Biochemist: The target is a plasmid stabilization system protein from Alteromonadales, or possibly one domain of it.

Target sequence: MTTIEYSIKVTPVFKLCLKKLDAFLIRKFNHNVANEAKRAIKSKVKSQLSGNPYSAPHSDRLLELGLTEYRQLLVDSHNVVLYRVEESTKTVILLLVFDSRQDLKKLLFEVNLLV

Starting binder: SKNKDLQIFIAIGLFENDPELIKEFIDEIGENDISEEEKEELEEEFLSLIEEDNLPKIIEFMERFTYEF

Backbone model:
Amino acid sequence: MTTIEYSIKVTPVFKLCLKKLDAFLIRKFNHNVANEAKRAIKSKVKSQLSGNPYSAPHSDRLLELGLTEYRQLLVDSHNVVLYRVEESTKTVILLLVFDSRQDLKKLLFEVNLLV
Amino acid sequence: SKNKDLQIFIAIGLFENDPELIKEFIDEIGENDISEEEKEELEEEFLSLIEEDNLPKIIEFMERFTYEF
């Protein structure tokens, strides 16, 4: 019985990331691709995280900083959602979403990620 | 795995290197019905955290407000 369901909430950063993802996909491809990605993100988050929020792996980088609660959900071959679980309220908090096809220079500053 | 960690740092780096995105982020917080004075205080706090390069506190700040998905 999968009777425990976690509510799904988002941060302002997630909303901003989703707006930027939408604009990117429309520009690079078309509205249909953008809409399918948004549907896939919402569907995967609800189907997997509502009932099984601990199923995705931790973020290794955030673990190194002592941030032990953050997990990464791979929605499809392109989209990644960063989230954490607030167990006291049975809530999944979505922090970030990105598509691997986005221009990394425009989204994040390469300096932070260059070795 | 490294690409996923890269995307997390990409998101955080946006705020460190593009002050205009901080205003967009604070405007998204405004959907929580906070005053313009409160928005200015939040912006100053966030800029201070970015200047300190305090990644854990930057993440905590980004989580302060939540909405139904």
């Amino acid at each position: 019985m999968t009777t425990i369901e976690y509510s799904i909430k988002v941060t302002p950063v997630f909303k901003l990331c989703l707006k930027k993802l939408d604009a990117f996909l429309i520009r690079k491809f078309n509205h249909n691709v953008a809409n399918e990605a948004k549907r896939a993100i919402k569907s995967k988050v609800k189907s997997q995280l509502s009932g099984n929020p601990y199923s995705a792996p931790h973020s290794d980088r955030l673990l190194e900083l002592g941030l032990t609660e953050y997990r990464q959900l791979l929605v499809d071959s392109h989209n990644v959602v960063l989230y954490r679980v607030e167990e006291s309220t049975k809530t999944v908090i979505l922090l970030l979403v990105f598509d691997s096809r986005q221009d990394l220079k425009k989204l994040l500053f390469e300096v932070n990620l260059l070795v | 795995s490294k690409n996923k960690d890269l995307q997390i740092f990409i998101a955080i780096g946006l705020f460190e290197n593009d002050p205009e995105l901080i205003k967009e982020f604070i405007d998204e917080i405004g959907e929580n019905d906070i005053s313009e004075e409160e928005k200015e205080e939040l912006e100053e706090e966030f800029l201070s955290l970015i200047e300190e390069d305090n990644l854990p506190k930057i993440i905590e700040f980004m989580e302060r407000f939540t909405y139904e998905f």

Structural biologist: None of these binders has been made or assayed; every structure and binding outcome is computed.

Biochemist: If the binder carries Glu63Asp, what do you anticipate for binding?

Structural biologist: A predicted decline, with no reliable placement on the target. Glu63, in the binder's fourth helix, hydrogen-bonds to target Tyr70 and forms a salt bridge with Arg84. Aspartate keeps the charge but is a carbon shorter, which may make those partners harder to reach.

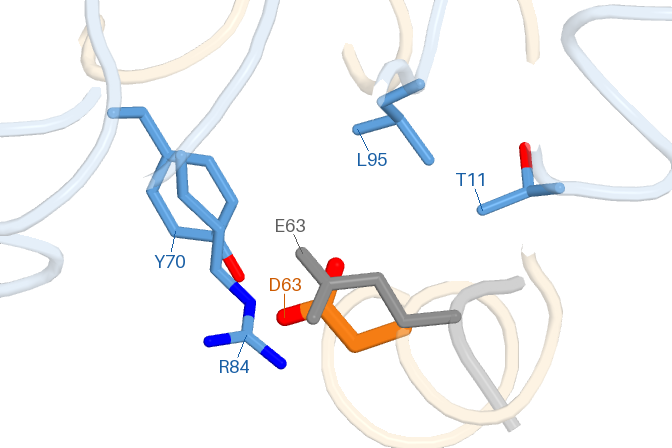
Glu63Asp overlaid on the earlier pose near target Tyr70 and Arg84, with the old side chain gray, the new one orange and target residues blue. Each close-up shows one of several predicted models, with close polar atoms joined by dashes; the text follows the consensus of the predictions, so the two can differ.

Biochemist: Would Leu55Tyr/Tyr67Leu strengthen the binder's grip?

Structural biologist: No, the predicted grip weakens, and the pose becomes uncertain. Binder Leu55 originally rests against target Leu65. Tyr67, in the binder's tail, pairs backbones with target Val10 and touches Thr11, Pro12 and Lys15. Either substitution could be responsible.

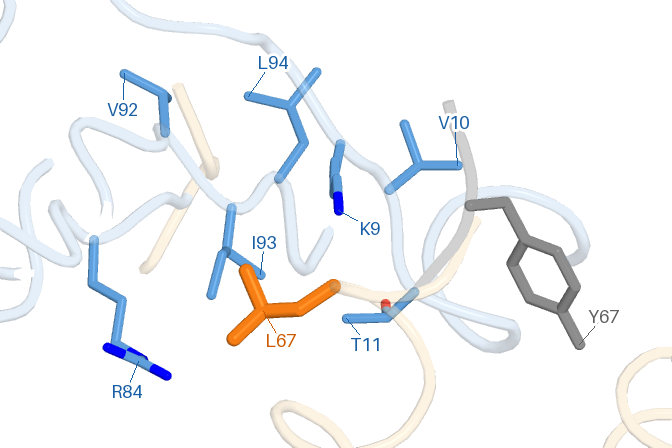
Tyr67Leu overlaid on the earlier pose, near target Lys9, Val10 and Thr11.

Biochemist: Does Lys4His/Gly13Tyr bind more tightly than the current lead?

Structural biologist: No, less tightly by prediction, with no dependable pose. Binder Lys4 lies against target Leu74 and Val80, while Gly13, in the first helix, has no consistent partner. Histidine may lose that packing, or tyrosine may need more room than glycine leaves.

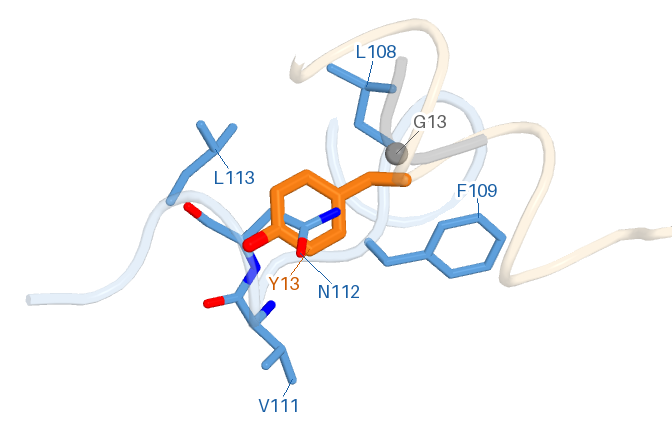
Gly13Tyr overlaid on the earlier pose, near target Leu108, Val111 and Asn112.

Biochemist: Does Ser1Asn/Phe69Tyr leave binding intact?

Structural biologist: No, it impairs predicted binding and leaves the placement unresolved. Binder Ser1 only grazes target Asp60, but the terminal Phe69 nestles among target Ile8, Val10, Phe14, Val45 and Leu94. Burying a hydroxyl there could be costly, though the substitutions aren't separated.

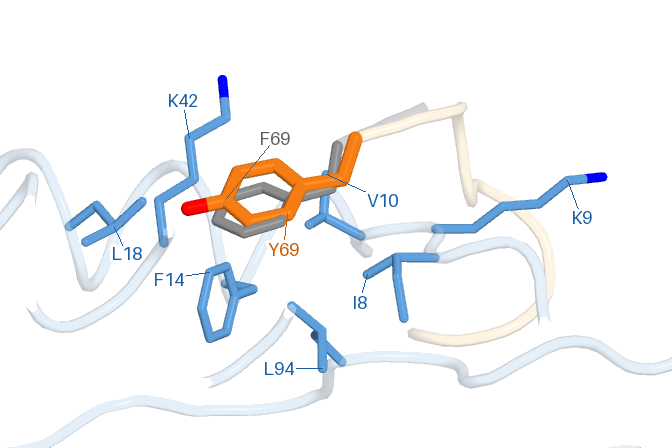
Phe69Tyr with target Ile8, Val10, Phe14 and Leu94.

Biochemist: What would you expect from Glu28Ser?

Structural biologist: A decline in computed binding, again without a trustworthy pose. Glu28, in the binder's second helix, leans on target Pro12 and forms salt bridges with Lys15 and Lys19. Short, neutral serine presumably cannot replace those.

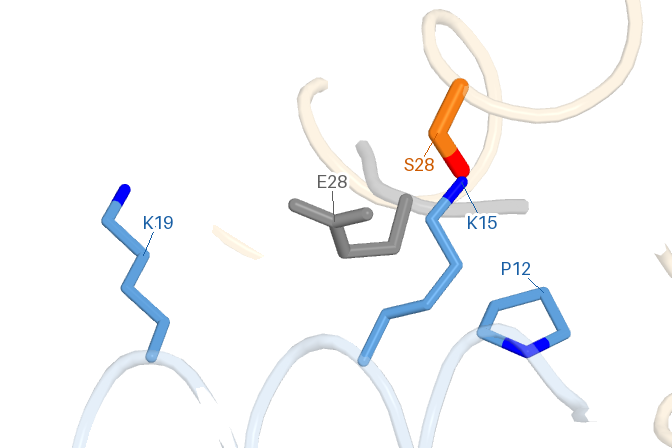
Glu28Ser with target Pro12, Lys15 and Lys19.

Biochemist: Would Tyr67Lys strengthen the hold?

Structural biologist: No, the modelled hold weakens, and no clear pose emerges. Lysine removes the ring lying along target Val10 through Pro12 and may bring positive charge unfavorably close to target Lys15.

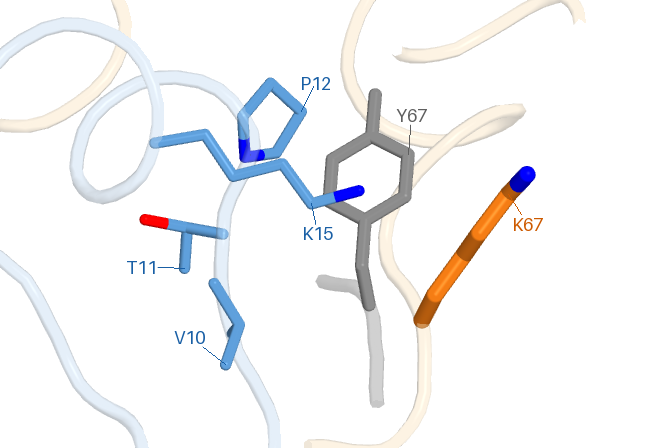
Tyr67Lys with target Val10, Thr11, Pro12 and Lys15.

Biochemist: Is Leu6Lys/Tyr67Ile a tighter binder than the current lead?

Structural biologist: No, it is predicted to be about as tight. Binder position 6 loses only a glancing contact with target Leu108. Ile67 keeps the backbone bond to target Val10 and touches Lys15, giving up Thr11 and Pro12, while binder Thr66 picks up Val10 and Thr11. A ring at 67 appears dispensable here. We keep the starting binder.

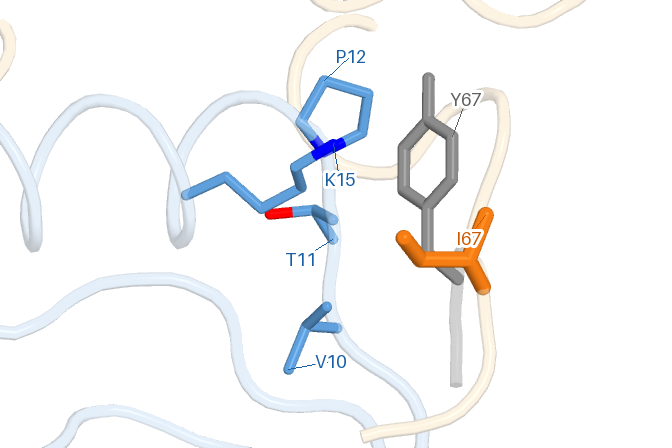
Tyr67Ile with target Val10, Thr11, Pro12 and Lys15.

Biochemist: Does binding survive Asp5Ser/Phe9Trp?

Structural biologist: Yes, essentially untouched in the prediction. Binder Asp5 and Phe9 both touch target Arg61, and neither replacement has a lasting contact. Moving a negative charge away from target Asp60 may offset that loss. The pair isn't kept.

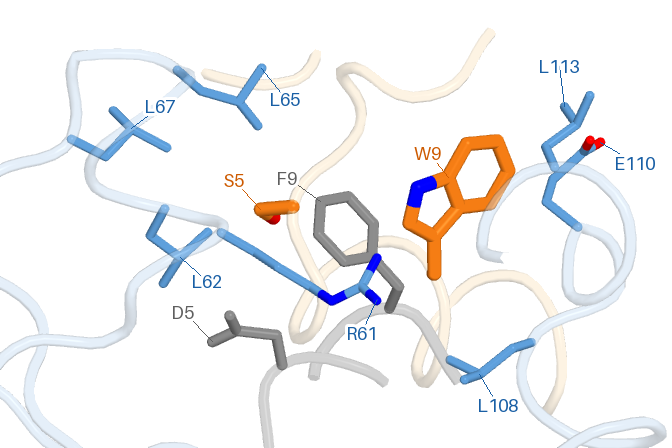
Asp5Ser/Phe9Trp with target Arg61, Leu62 and Leu65.

Biochemist: What outcome do you anticipate for Thr66Val/Phe69Trp?

Structural biologist: A predicted improvement, making this design the current lead. Binder Val66 touches target Lys9 as threonine does, and Trp69 keeps phenylalanine's hydrophobic neighbors and its backbone bonds to target Ile8 and Lys42. The larger ring may fill the pocket better, or valine may suit the extended tail; the unchanged contacts don't decide it.

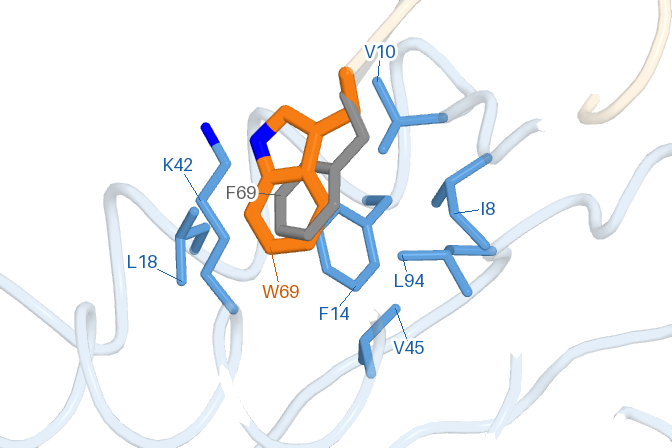
Phe69Trp with target Ile8, Val10, Phe14, Val45 and Leu94.

Biochemist: Would Leu21Asp/Met62Leu tighten the grip?

Structural biologist: No, predicted binding stays roughly where it is. Binder position 21 exchanges light contact with target Leu16 and Lys20 for a salt bridge to Lys20. Leu62 on the binder keeps methionine's contact with target Val13 and adds Leu95. But the binder shifts and its Trp69 stops packing against target Ile8, perhaps cancelling any gain. Neither substitution stays.

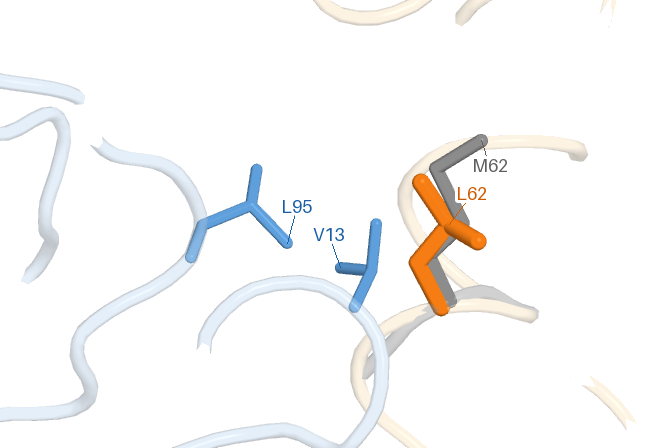
Met62Leu with target Val13 and Leu95.

Biochemist: Does Leu6Asp/Ile12Leu bind more tightly than the current lead?

Structural biologist: Yes, it is predicted to bind much more tightly, and both substitutions carry forward. Binder position 6, previously without a regular partner, now forms a salt bridge with target Arg61, while Leu12 meets target Leu96 as isoleucine does. Binder Lys4, Gln7 and Ile10 gain contacts with target Ser100, Gln102 and Leu104, respectively, although Trp69 lets go of target Ile8. The charge pairing is an attractive explanation, but leucine also favors helices more than isoleucine does.

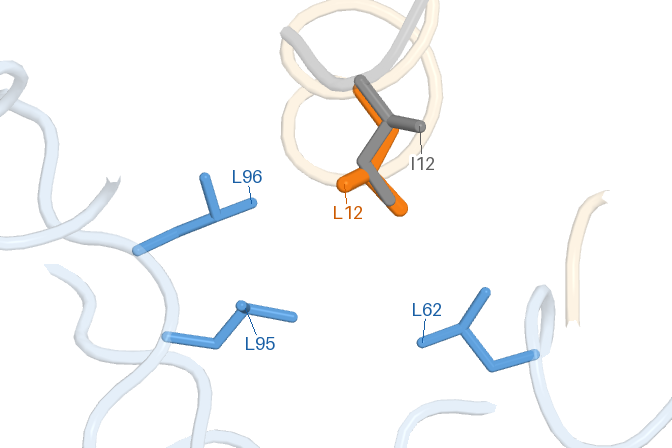
Ile12Leu with target Leu62, Leu95 and Leu96.

Biochemist: Does Glu28Asp/Glu63Asp leave binding intact?

Structural biologist: No, it severely impairs predicted binding. Binder Asp28 keeps the salt bridge to target Lys15 but loses Lys19. Asp63 still bonds to target Tyr70 and Arg84, yet no longer touches Thr11 or Ile93. Binder Gln7 also loses hydrogen bonds to the target's backbone. Glutamate's length seems to supply packing and reach that charge alone cannot.

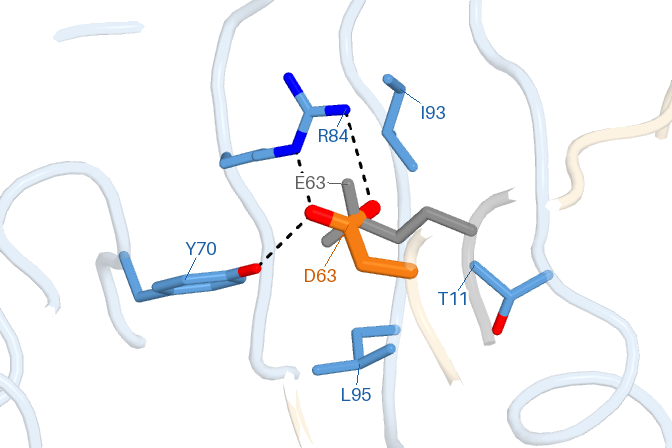
Glu63Asp with target Thr11, Tyr70, Arg84 and Ile93.

Biochemist: And your expectation for Ala11Val/Phe15Tyr?

Structural biologist: A steep predicted decline. In the binder's first helix, Val11 presses on target Leu96, which alanine only brushes, but Tyr15 loses phenylalanine's contacts with target Val13, Leu16 and Cys17. Binder Asp6 also loses its bridge to target Arg61. Extra bulk or the added hydroxyl may unseat this helix.

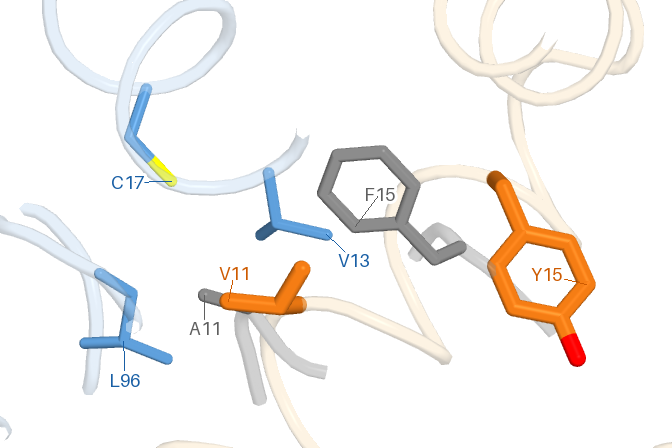
Ala11Val/Phe15Tyr, with the old binder overlaid on the new pose, near target Val13, Cys17 and Leu96.

Biochemist: Would Phe9Glu/Trp69Gln strengthen the grip?

Structural biologist: No, computed binding hardly moves. Binder Gln69 largely abandons tryptophan's pocket, just skimming target Ile8 and Val10. Meanwhile Glu9 adds a salt bridge to phenylalanine's contact with target Arg61, and the binder shifts, its Asp6 hydrogen-bonding to target Ser59, Asp60 and Arg61. Gains at one end may balance losses at the other. The current lead stands.

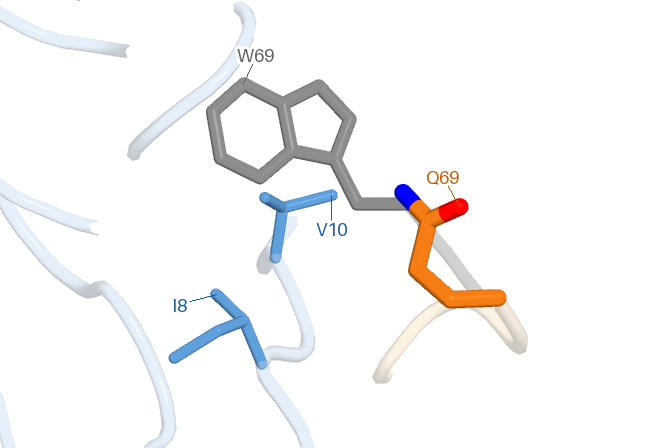
Trp69Gln, with the old binder overlaid on the new pose, near target Ile8 and Val10.

Biochemist: Does Leu21Asp alone bind more tightly than the current lead?

Structural biologist: No, far less tightly in the model. The salt bridge to target Lys20 forms again, but leucine's packing against Leu16 and Lys20 disappears, and binder Leu14 and Asn17 lose target Leu107 and Leu108. Leucine sits more snugly in this lead than in the earlier one, which may explain why replacing it costs more than it does alongside Met62Leu.

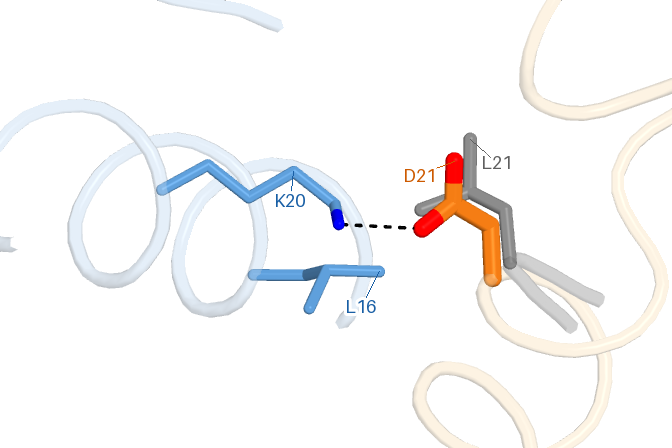
Leu21Asp with target Leu16 and Lys20.

Biochemist: Is binding preserved with Ala11Tyr/Leu21Asp?

Structural biologist: No, predicted binding suffers greatly. Binder Tyr11 reaches target Cys17 and Leu96, and Asp21 again trades packing for the Lys20 bridge, while binder Lys4 and Asp5 lose contacts. Leu21Asp is already very costly alone, so I can say only that tyrosine doesn't rescue it.

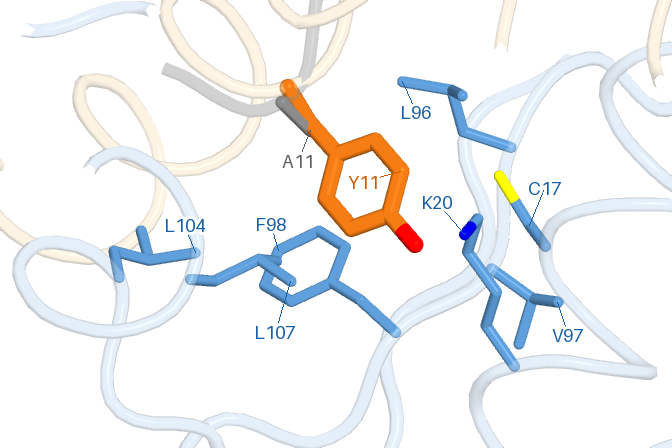
Ala11Tyr with target Cys17, Leu96 and Phe98.

Biochemist: What would you anticipate from Ile8Met?

Structural biologist: An improvement in predicted binding, and we keep it. Isoleucine, in the binder's first helix, touches target Leu82 and Phe98; methionine keeps Leu82 and exchanges Phe98 for Leu62 and Leu96. Its flexible, unbranched chain probably fits better among those leucines. Binder Gln7 gains hydrogen bonds to target Gln72 and the Val80 backbone, though Lys4 and Asp5 lose contacts.

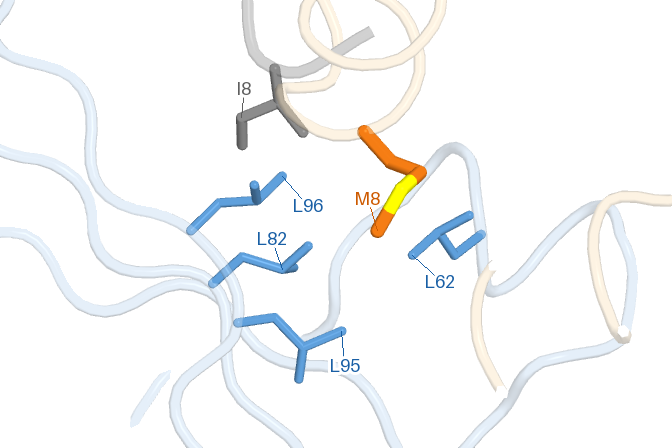
Ile8Met, with the old binder overlaid on the new pose, near target Leu62, Leu82 and Leu96.

Biochemist: Which design is best overall?

Structural biologist: That one, carrying Leu6Asp/Ile8Met/Ile12Leu/Thr66Val/Phe69Trp. It is predicted to bind far better than the starting binder, with a confidently modelled interface.

Final binder: SKNKDDQMFIALGLFENDPELIKEFIDEIGENDISEEEKEELEEEFLSLIEEDNLPKIIEFMERFVYEW

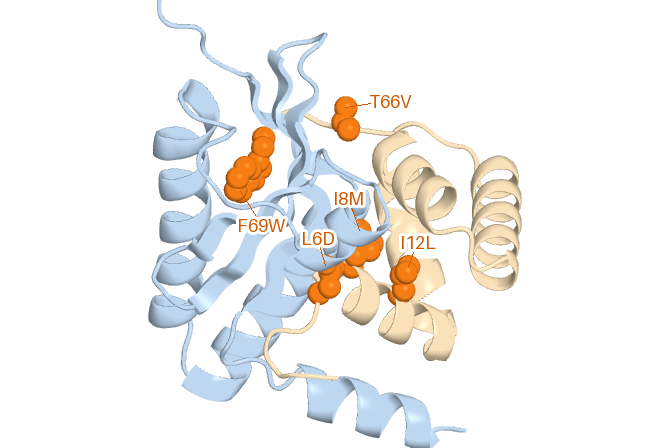
The whole final complex, with the target pale blue, the binder pale orange and side chains that differ from the start as orange spheres.

Biochemist: So what does this target want from a binder?

Structural biologist: The predictions favor a hydrophobic first helix: binder Met8 among target Leu62, Leu82 and Leu96, a small Ala11 against Leu96 and Phe98, and Phe15 on Val13. Binder Ile10 and Leu14 cover target Leu104, Leu107 and Leu108, though neither is varied here. Asp6 near target Arg61 and the binder's Leu12 are favored as a pair, although the final model shows Asp6 touching Arg61 without the salt bridge.

They also favor long acidic side chains, binder Glu28 for target Lys15 and Lys19 and Glu63 for Tyr70 and Arg84, with a nonpolar Leu21 against target Leu16. In the tail, they favor backbone pairing from binder position 67 to target Val10, and Val66 together with Trp69, whose ring occupies the pocket by target Phe14, Val45 and Leu94. Losing that ring is tolerated alongside Phe9Glu.

In the binder, the predictions argue against shortening either glutamate, putting lysine at 67, enlarging positions 11 and 15 together, or giving up Leu21's packing for a salt bridge.